Side-chain changes in a minibinder against a Bradyrhizobium BNR repeat protein

The site on this BNR repeat protein from Bradyrhizobium posed a problem of mixed chemistry. Its strands and loops presented aliphatic and aromatic side chains among histidines, arginines and other polar groups, so a binder had to bury nonpolar surface while compensating any hydrogen-bonding group it stripped of water. All structures and outcomes described here were computed, and none rests on a measurement.

The target sequence was: MIFRNIFDGGVRDHAVMTFTDVATPGEIRRVSNDDWQINACPHHGPSLTVAPNGIYHVAWYTNGKMRKGLFYAHSRDEGRTFSAPMPLGQPGRNPTRPYVLAGPTGTVMVWKEFDGEKTSVQMTISRDDGETWSSPKTISSTTDTSDHPLLVSNGRQAYLSWMTKADGYRLTAIEDQP

The starting minibinder, of 71 residues, was: QRRRNFYLTVQPFYEDDDGATMILETNLSDEEVEKFVETVGDFFDLRPVKVEVIFVPDGRLPVLRVNYIRR

Folding the sequences together gives this model.
Amino acid sequence: MIFRNIFDGGVRDHAVMTFTDVATPGEIRRVSNDDWQINACPHHGPSLTVAPNGIYHVAWYTNGKMRKGLFYAHSRDEGRTFSAPMPLGQPGRNPTRPYVLAGPTGTVMVWKEFDGEKTSVQMTISRDDGETWSSPKTISSTTDTSDHPLLVSNGRQAYLSWMTKADGYRLTAIEDQP
Amino acid sequence: QRRRNFYLTVQPFYEDDDGATMILETNLSDEEVEKFVETVGDFFDLRPVKVEVIFVPDGRLPVLRVNYIRR
């Protein structure tokens, strides 16, 4: 489980928490030291997926002193250590609202960007456990308000699940399957 | 997240002014899901108020949206 944790000095940075069973929270392990000093609840949820090989893939938004924007990292040791934060999306397009999904052959990430007129859902895929990622591509867009994009899978096909004011709830198969 | 043959994905979990939202995809039994939702709520001092199923075509596993309010 990933969430924004309260640290000393009014810092709210992201952490993962393991569960030994459904009733037993485990350790809290910090994802990144972003030094985000915030007392309000910004509607910027992180995303975590655990690949079949046990690798954690995480994406999060921060407005910290150390870094600002949308970031990705992975862990090979159950969240004890994370790779260096990799920025996602184009600066100046406000990349936010990430969702990450691991499958049998890769890991897909989506997030929202805004170009001043349209909100788009960007998508990227890794086939090497998060070491390299494809150039982002737009897979959906709207000029209206929208919610947090989701990735859902039936085991054979992954879909973008996205609510927009113009179209309502839509479920669209993605081309590059994880 | 420790059981590799046991599918449990918690995404996203985020707090807002009124409470929190959790997205859960899992093969847990209904009883195990209820216990997990309760455990998360107790940890963050939140009360679950809504659990809804997100439809996935030909899906084998439910995707659940859980809404919490602050206690």

Each mutant was made from, and compared with, the best design up to that point, called the incumbent. Mutations always refer to the binder, and target residues are identified as such.

The R3H/T39K mutant's predicted engagement with the target faded. Loop residue R3 had made no steady contact, whereas T39, in the helix, had hydrogen-bonded to the backbone of target V22 and rested against target V22, A23 and P25. A long, charged lysine may have fitted poorly there, but the mutant could not be placed reliably, and the starting design was kept.

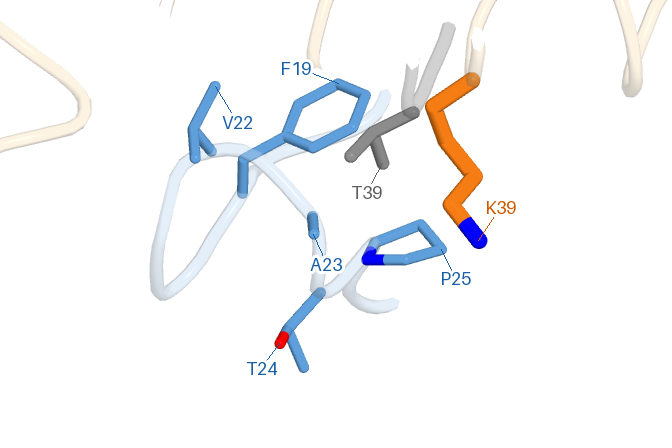
T39K is shown with the old side chain in gray, the new one in orange and target F19, V22, A23, T24 and P25 in blue. Here and below, any dashes link polar atoms that lie close in one sampled model; some don't hold up in repeat predictions, and the text doesn't count them.

Modelled engagement by the Q11M/Y14T mutant persisted roughly unchanged. In the first strand, M11 still touched target S47 but gave up glutamine's hydrogen bonds to that residue and to the target L48 backbone. Position 14 moved from target G45 to H43, and binder F13 left target M1 and F3. These losses carried no evident cost, but the mutant was not adopted.

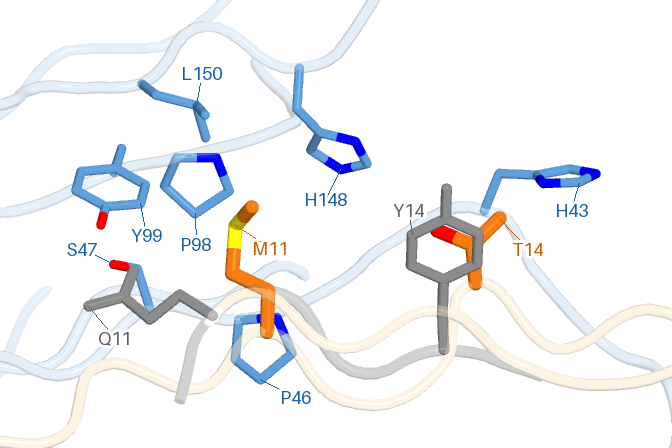
Q11M and Y14T are shown near target H43, S47 and Y99, with the old binder laid onto the new pose.

Together, V40F, F44Y and V56Y pushed predicted binding downward. In the helix, V40 had lain against target M1 and F19, and F44 against target M1 and F3; loop residue V56 had met target V152 and N154. All three replacements added bulk, so crowding was a plausible cause, although no dependable pose emerged to confirm it.

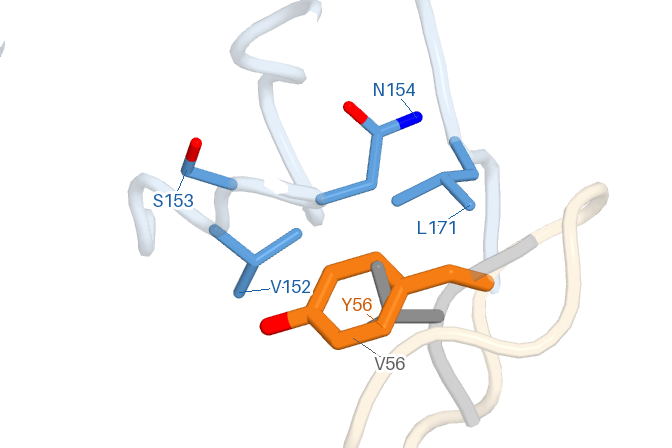
V56Y is shown with target V152, S153, N154 and L171.

Computed binding after K35R and F36L was on par with that of the incumbent, which stayed. In the helix, L36 preserved the contacts with target F19 and V22, suggesting that an aromatic ring was dispensable here, while R35 kept target V22 but not A23. Binder L8 gained target M1 and F19, perhaps offsetting contacts lost along the first strand.

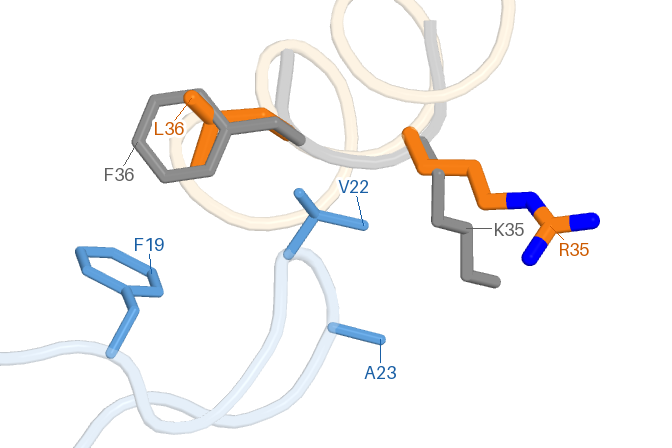
F36L and K35R are shown beside target F19, V22 and A23.

P12Q, E31S and G41A seemed to enhance predicted affinity. In the first strand, P12 had leaned on target Y99 and H148; glutamine kept the former and hydrogen-bonded to the backbone of target P98, which proline, lacking a donor, could not do. The binder's Q11 backbone also bonded to target S47, and binder I23 reached target Y99. Helix positions 31 and 41 made no steady contact, so Q12 was the likeliest contributor, though it was not isolated. This mutant became the incumbent.

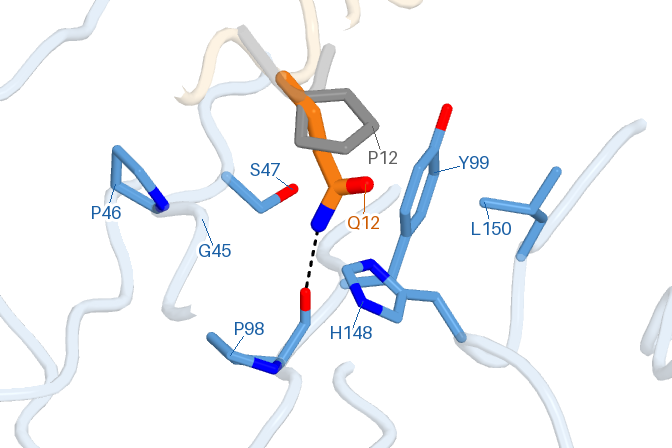
P12Q is shown with target S47, P98, Y99 and H148.

The D17E/R70I mutant's expected engagement remained steady. D17, in a loop, and R70, in the fourth strand, had only grazed target C41, and neither replacement held a contact. Little appeared to depend on these peripheral side chains, and the incumbent was retained.

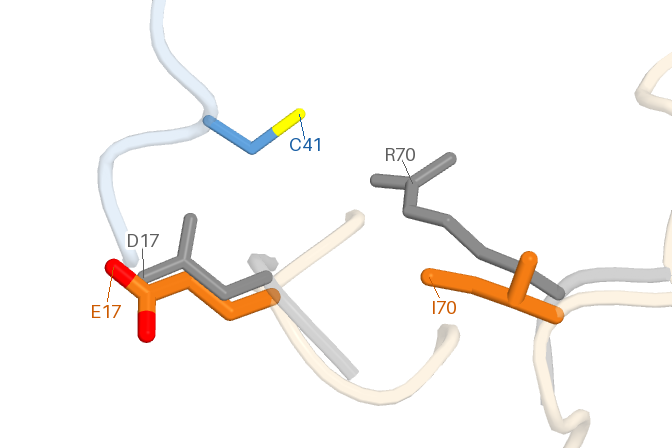
D17E and R70I are shown with target C41.

Predicted engagement by the V10A/Q12L/D58P mutant waned. L12 left target P98 and Y99 for target M1, and both A10 and L12 paired with the backbone of target I2. Binder Q11 lost its hydrogen bonds to target S47, L48 and Y99, while loop position 58 still only brushed target N154. The first strand had changed partners, probably unfavorably, but no single mutation could be blamed.

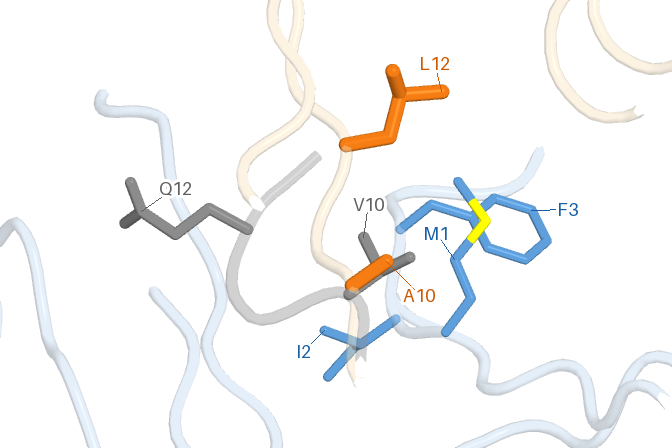
Q12L and V10A are shown near target M1, I2 and F3, with the old binder laid onto the new pose.

The combination of Q11F, F36M and D58F drove modelled binding downward. F11 retained the main-chain bonds to target S47 and L48 and still lay against target Y99, but its ring could not replace glutamine's hydrogen bond to that tyrosine. M36 lost target F19, binder I23 lost target Y99, and F58 remained marginal. Any of these losses may have mattered.

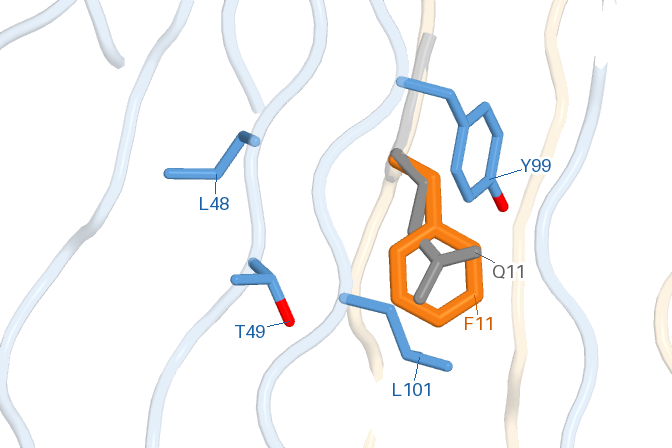
Q11F is shown with target L48, T49, Y99 and L101.

Predicted binding after Q12N and R65P was worse than that of the incumbent, and the pose became uncertain. Asparagine, one methylene shorter than glutamine, may have fallen short of the target P98 backbone. R65 had scarcely reached target L150, but a proline there could have disrupted the binder's own fourth strand.

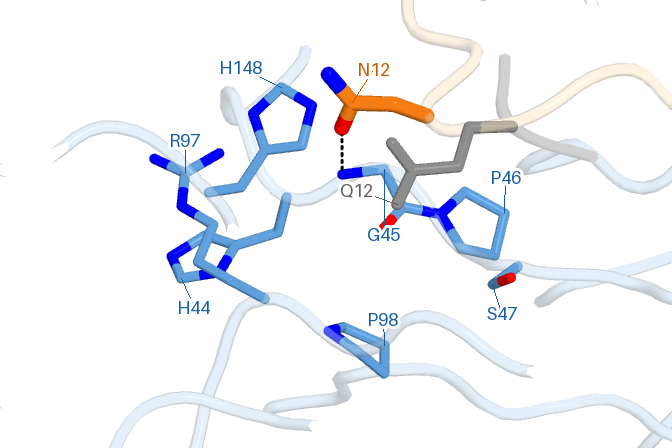
Q12N is shown with target G45, S47, R97, P98 and H148.

V10I with P57Q appeared to diminish computed affinity greatly. V10, in the first strand, had sat against target M1, and loop residue P57 against target N154. The larger isoleucine might have crowded its contact, or losing proline might have loosened the loop; without a trustworthy pose, both ideas remained conjecture.

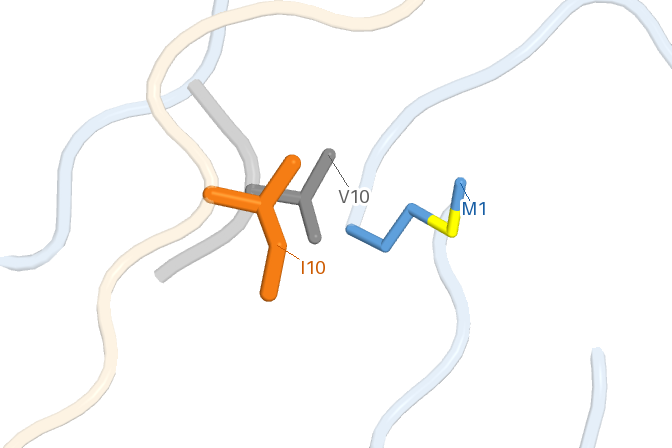
V10I is shown beside target M1.

The R3Y/Q12L mutant's engagement was predicted to intensify greatly. Leucine surrendered the hydrogen bond to target P98 but nestled against target G45, Y99 and H148. Binder F13 gained a main-chain bond with target P46, and binder Y14 bonded to the target H43 backbone, although Q11 lost its bond to target Y99. Y3, in a loop, only skimmed target P52 and N53. Leucine probably suited the neighboring ring surfaces, provided the strand stayed in place, as it had not when Q12L accompanied V10A and D58P. Neither mutation was tested alone, and both were carried forward.

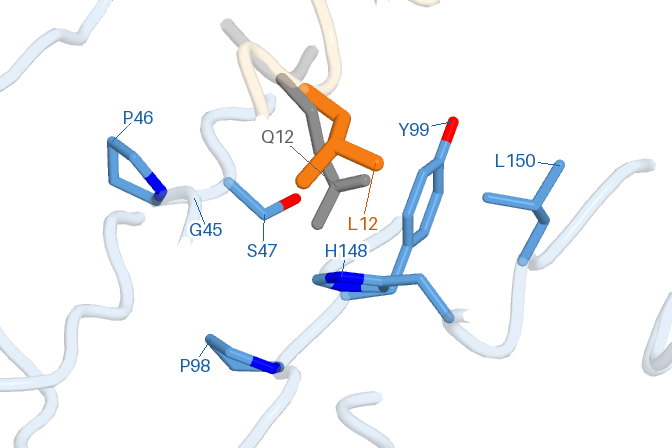
Q12L is shown with target G45, P46, P98, Y99 and H148.

Computed engagement by the V10A/F13D mutant weakened. F13 had touched target M1 and paired with the target P46 backbone; aspartate instead bonded to the target G45 backbone and formed a salt bridge with target R97. The binder shifted, A10 again paired with target I2, and Q11 lost its main-chain bonds to target S47 and L48. The new charge pair apparently did not repay that displacement.

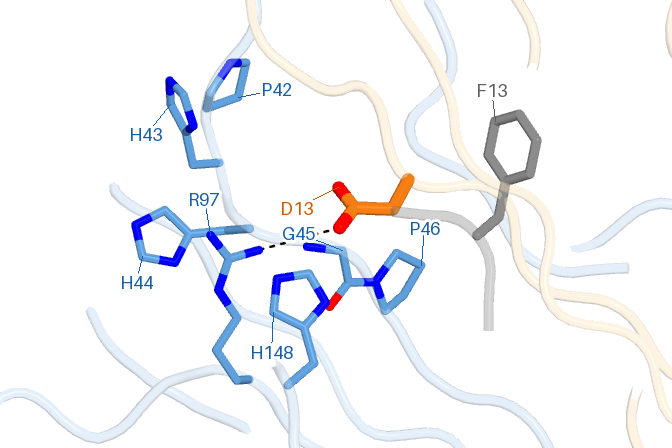
F13D is shown with target H43, G45, P46 and R97.

F6P and T9V jointly pushed predicted binding upward, giving a new incumbent. In the first strand, T9 had hardly reached target V50, whereas valine, with a methyl in place of the hydroxyl, settled against target L48 and V50. Binder Q11 regained its bond to target Y99. In the preceding loop, P6 relinquished phenylalanine's contacts with target T18, V50 and Y56. The nonpolar match at position 9 offered the simpler explanation, though proline may also have stiffened the loop.

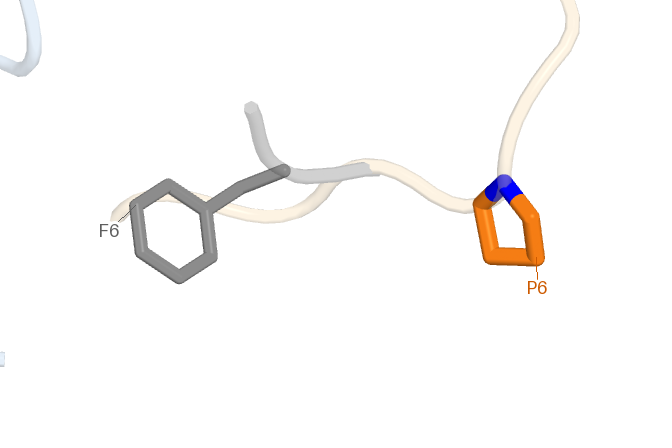
F6P is shown with the old binder laid onto the new pose and no target residue close enough to draw.

Modelled binding after V10A and Y14P was far worse than that of the incumbent. Y14 had covered target H43, H44, G45 and R97, hydrogen-bonding to the arginine and to the target H43 backbone. Proline, which has neither a hydroxyl nor a backbone NH, lay instead against target R4 and C41. The binder slid, A10 once more paired with target I2, and Q11 lost its bonds to target S47, L48 and Y99.

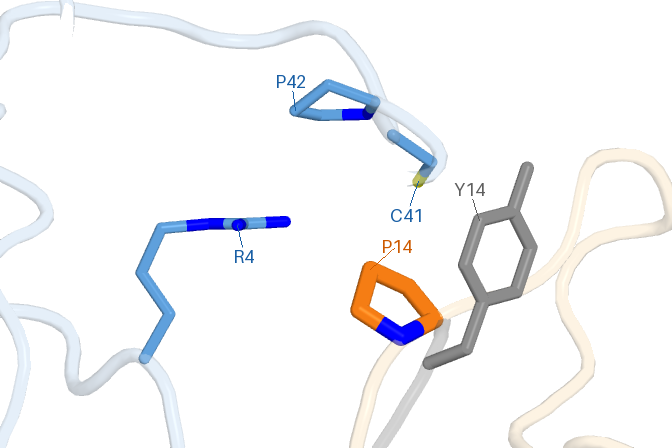
Y14P is shown near target R4, C41 and P42, with the old binder laid onto the new pose.

M22L and E34R seemed to lower predicted affinity. Neither position 22, in the second strand, nor position 34, in the helix, held a steady target contact before or after. Binder V9 lost target L48, but the contacts otherwise left the result unexplained.

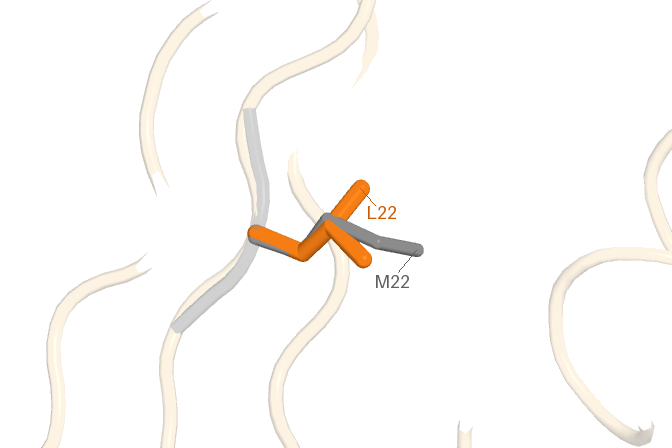
M22L is shown with no target residue near enough to draw.

The Y14P/E25H/K35R mutant's expected engagement faded sharply. P14 kept none of tyrosine's contacts, the binder moved, and Q11 lost its main-chain bonds to target S47 and L48. H25, in the second strand, gained a hydrogen bond to target Y99 as binder L12 lost that residue, and R35 kept only target V22. Because K35R had been tolerated earlier and both Y14P mutants fared very poorly, the proline was the leading suspect.

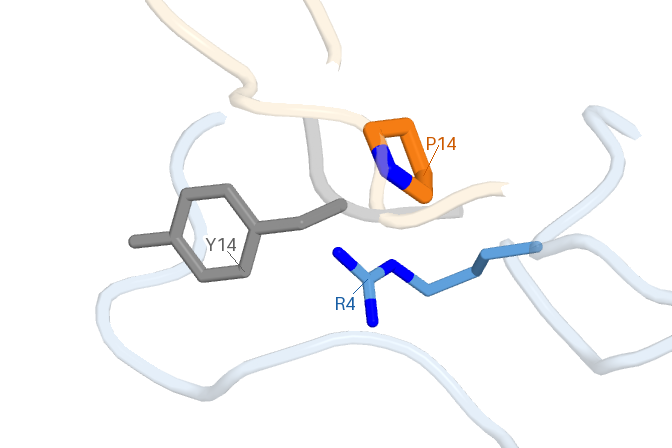
Y14P is shown with target R4, with the old binder laid onto the new pose.

Predicted engagement by the R2N/F13D mutant waned severely. Loop position 2 lost only a glancing contact with target P52. D13 again bonded to target G45 and R97 in a displaced pose, and Q11 lost its bonds to target S47, L48 and Y99. Binder position 10 paired with target I2 even as valine, suggesting that aspartate could draw the strand out of place without V10A.

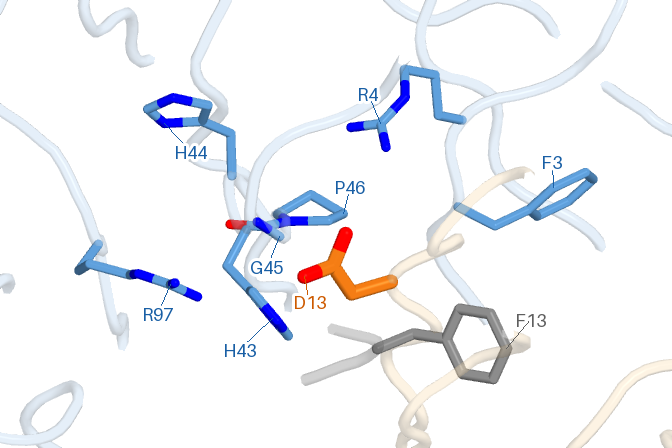
F13D is shown with target F3, R4, G45, P46 and R97.

G59Q with R65W sent computed binding steeply downward, leaving no reliable pose. G59 had lain at the fringe of target N154, and R65 had held no steady contact, so direct interactions did not explain the drop. The loop may have needed glycine's flexibility, or tryptophan may have disturbed the fourth strand.

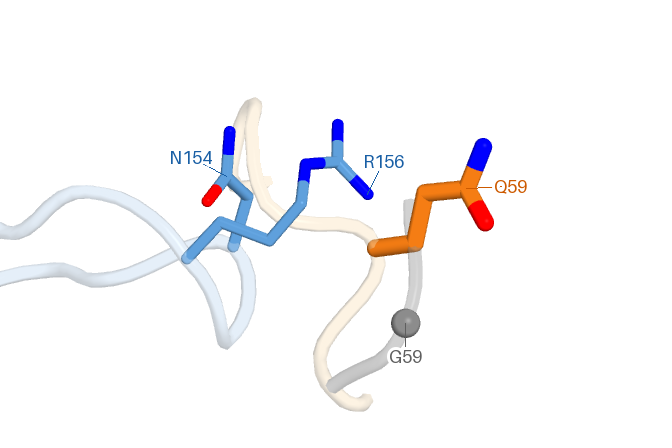
G59Q is shown near target N154 and R156, with the mutant laid onto the earlier design's pose.

The best design overall was therefore the incumbent established by F6P and T9V. It differed from the start by R3Y, F6P, T9V, P12L, E31S and G41A, and was predicted to bind far better, through a confidently modelled interface.

Its sequence was: QRYRNPYLVVQLFYEDDDGATMILETNLSDSEVEKFVETVADFFDLRPVKVEVIFVPDGRLPVLRVNYIRR

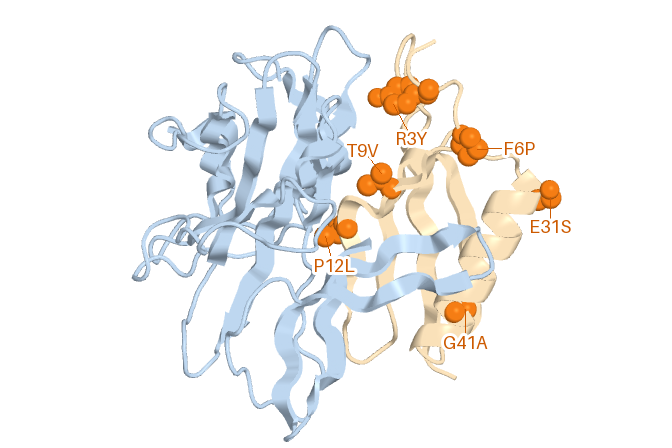
The whole final complex is shown with the target in pale blue, the binder in pale orange and side chains that differ from the start as orange spheres.

The predictions favored a binder whose first strand made main-chain hydrogen bonds with target H43, H44, P46, S47 and L48. Along that strand they favored valine at 9 against target L48 and V50, valine at 10 and phenylalanine at 13 against target M1, and leucine at 12 against target G45, Y99 and H148. Side-chain hydrogen bonds came from glutamine at 11, facing target Y99, and tyrosine at 14, facing target H43 and R97. The helix supplied a second, largely nonpolar surface: F36, V40, F43 and F44 covered the patch around target M1, F3, M17 and F19, while the small, polar T39 bonded to the target V22 backbone. Binder F55, P57 and R60 lined the edge at target V152 to N154.

The predictions disfavored mutants that moved the first strand toward target I2, even when a salt bridge was gained, and those with alanine at 10, aspartate at 13 or proline at 14. Mutants with lysine at 39, added bulk at 10, 40 or 44, or replacements of P57, G59 or R65 also fared worse. Because every mutant combined mutations, these preferences remained inferences, firmest where the same substitution gave the same result with different partners.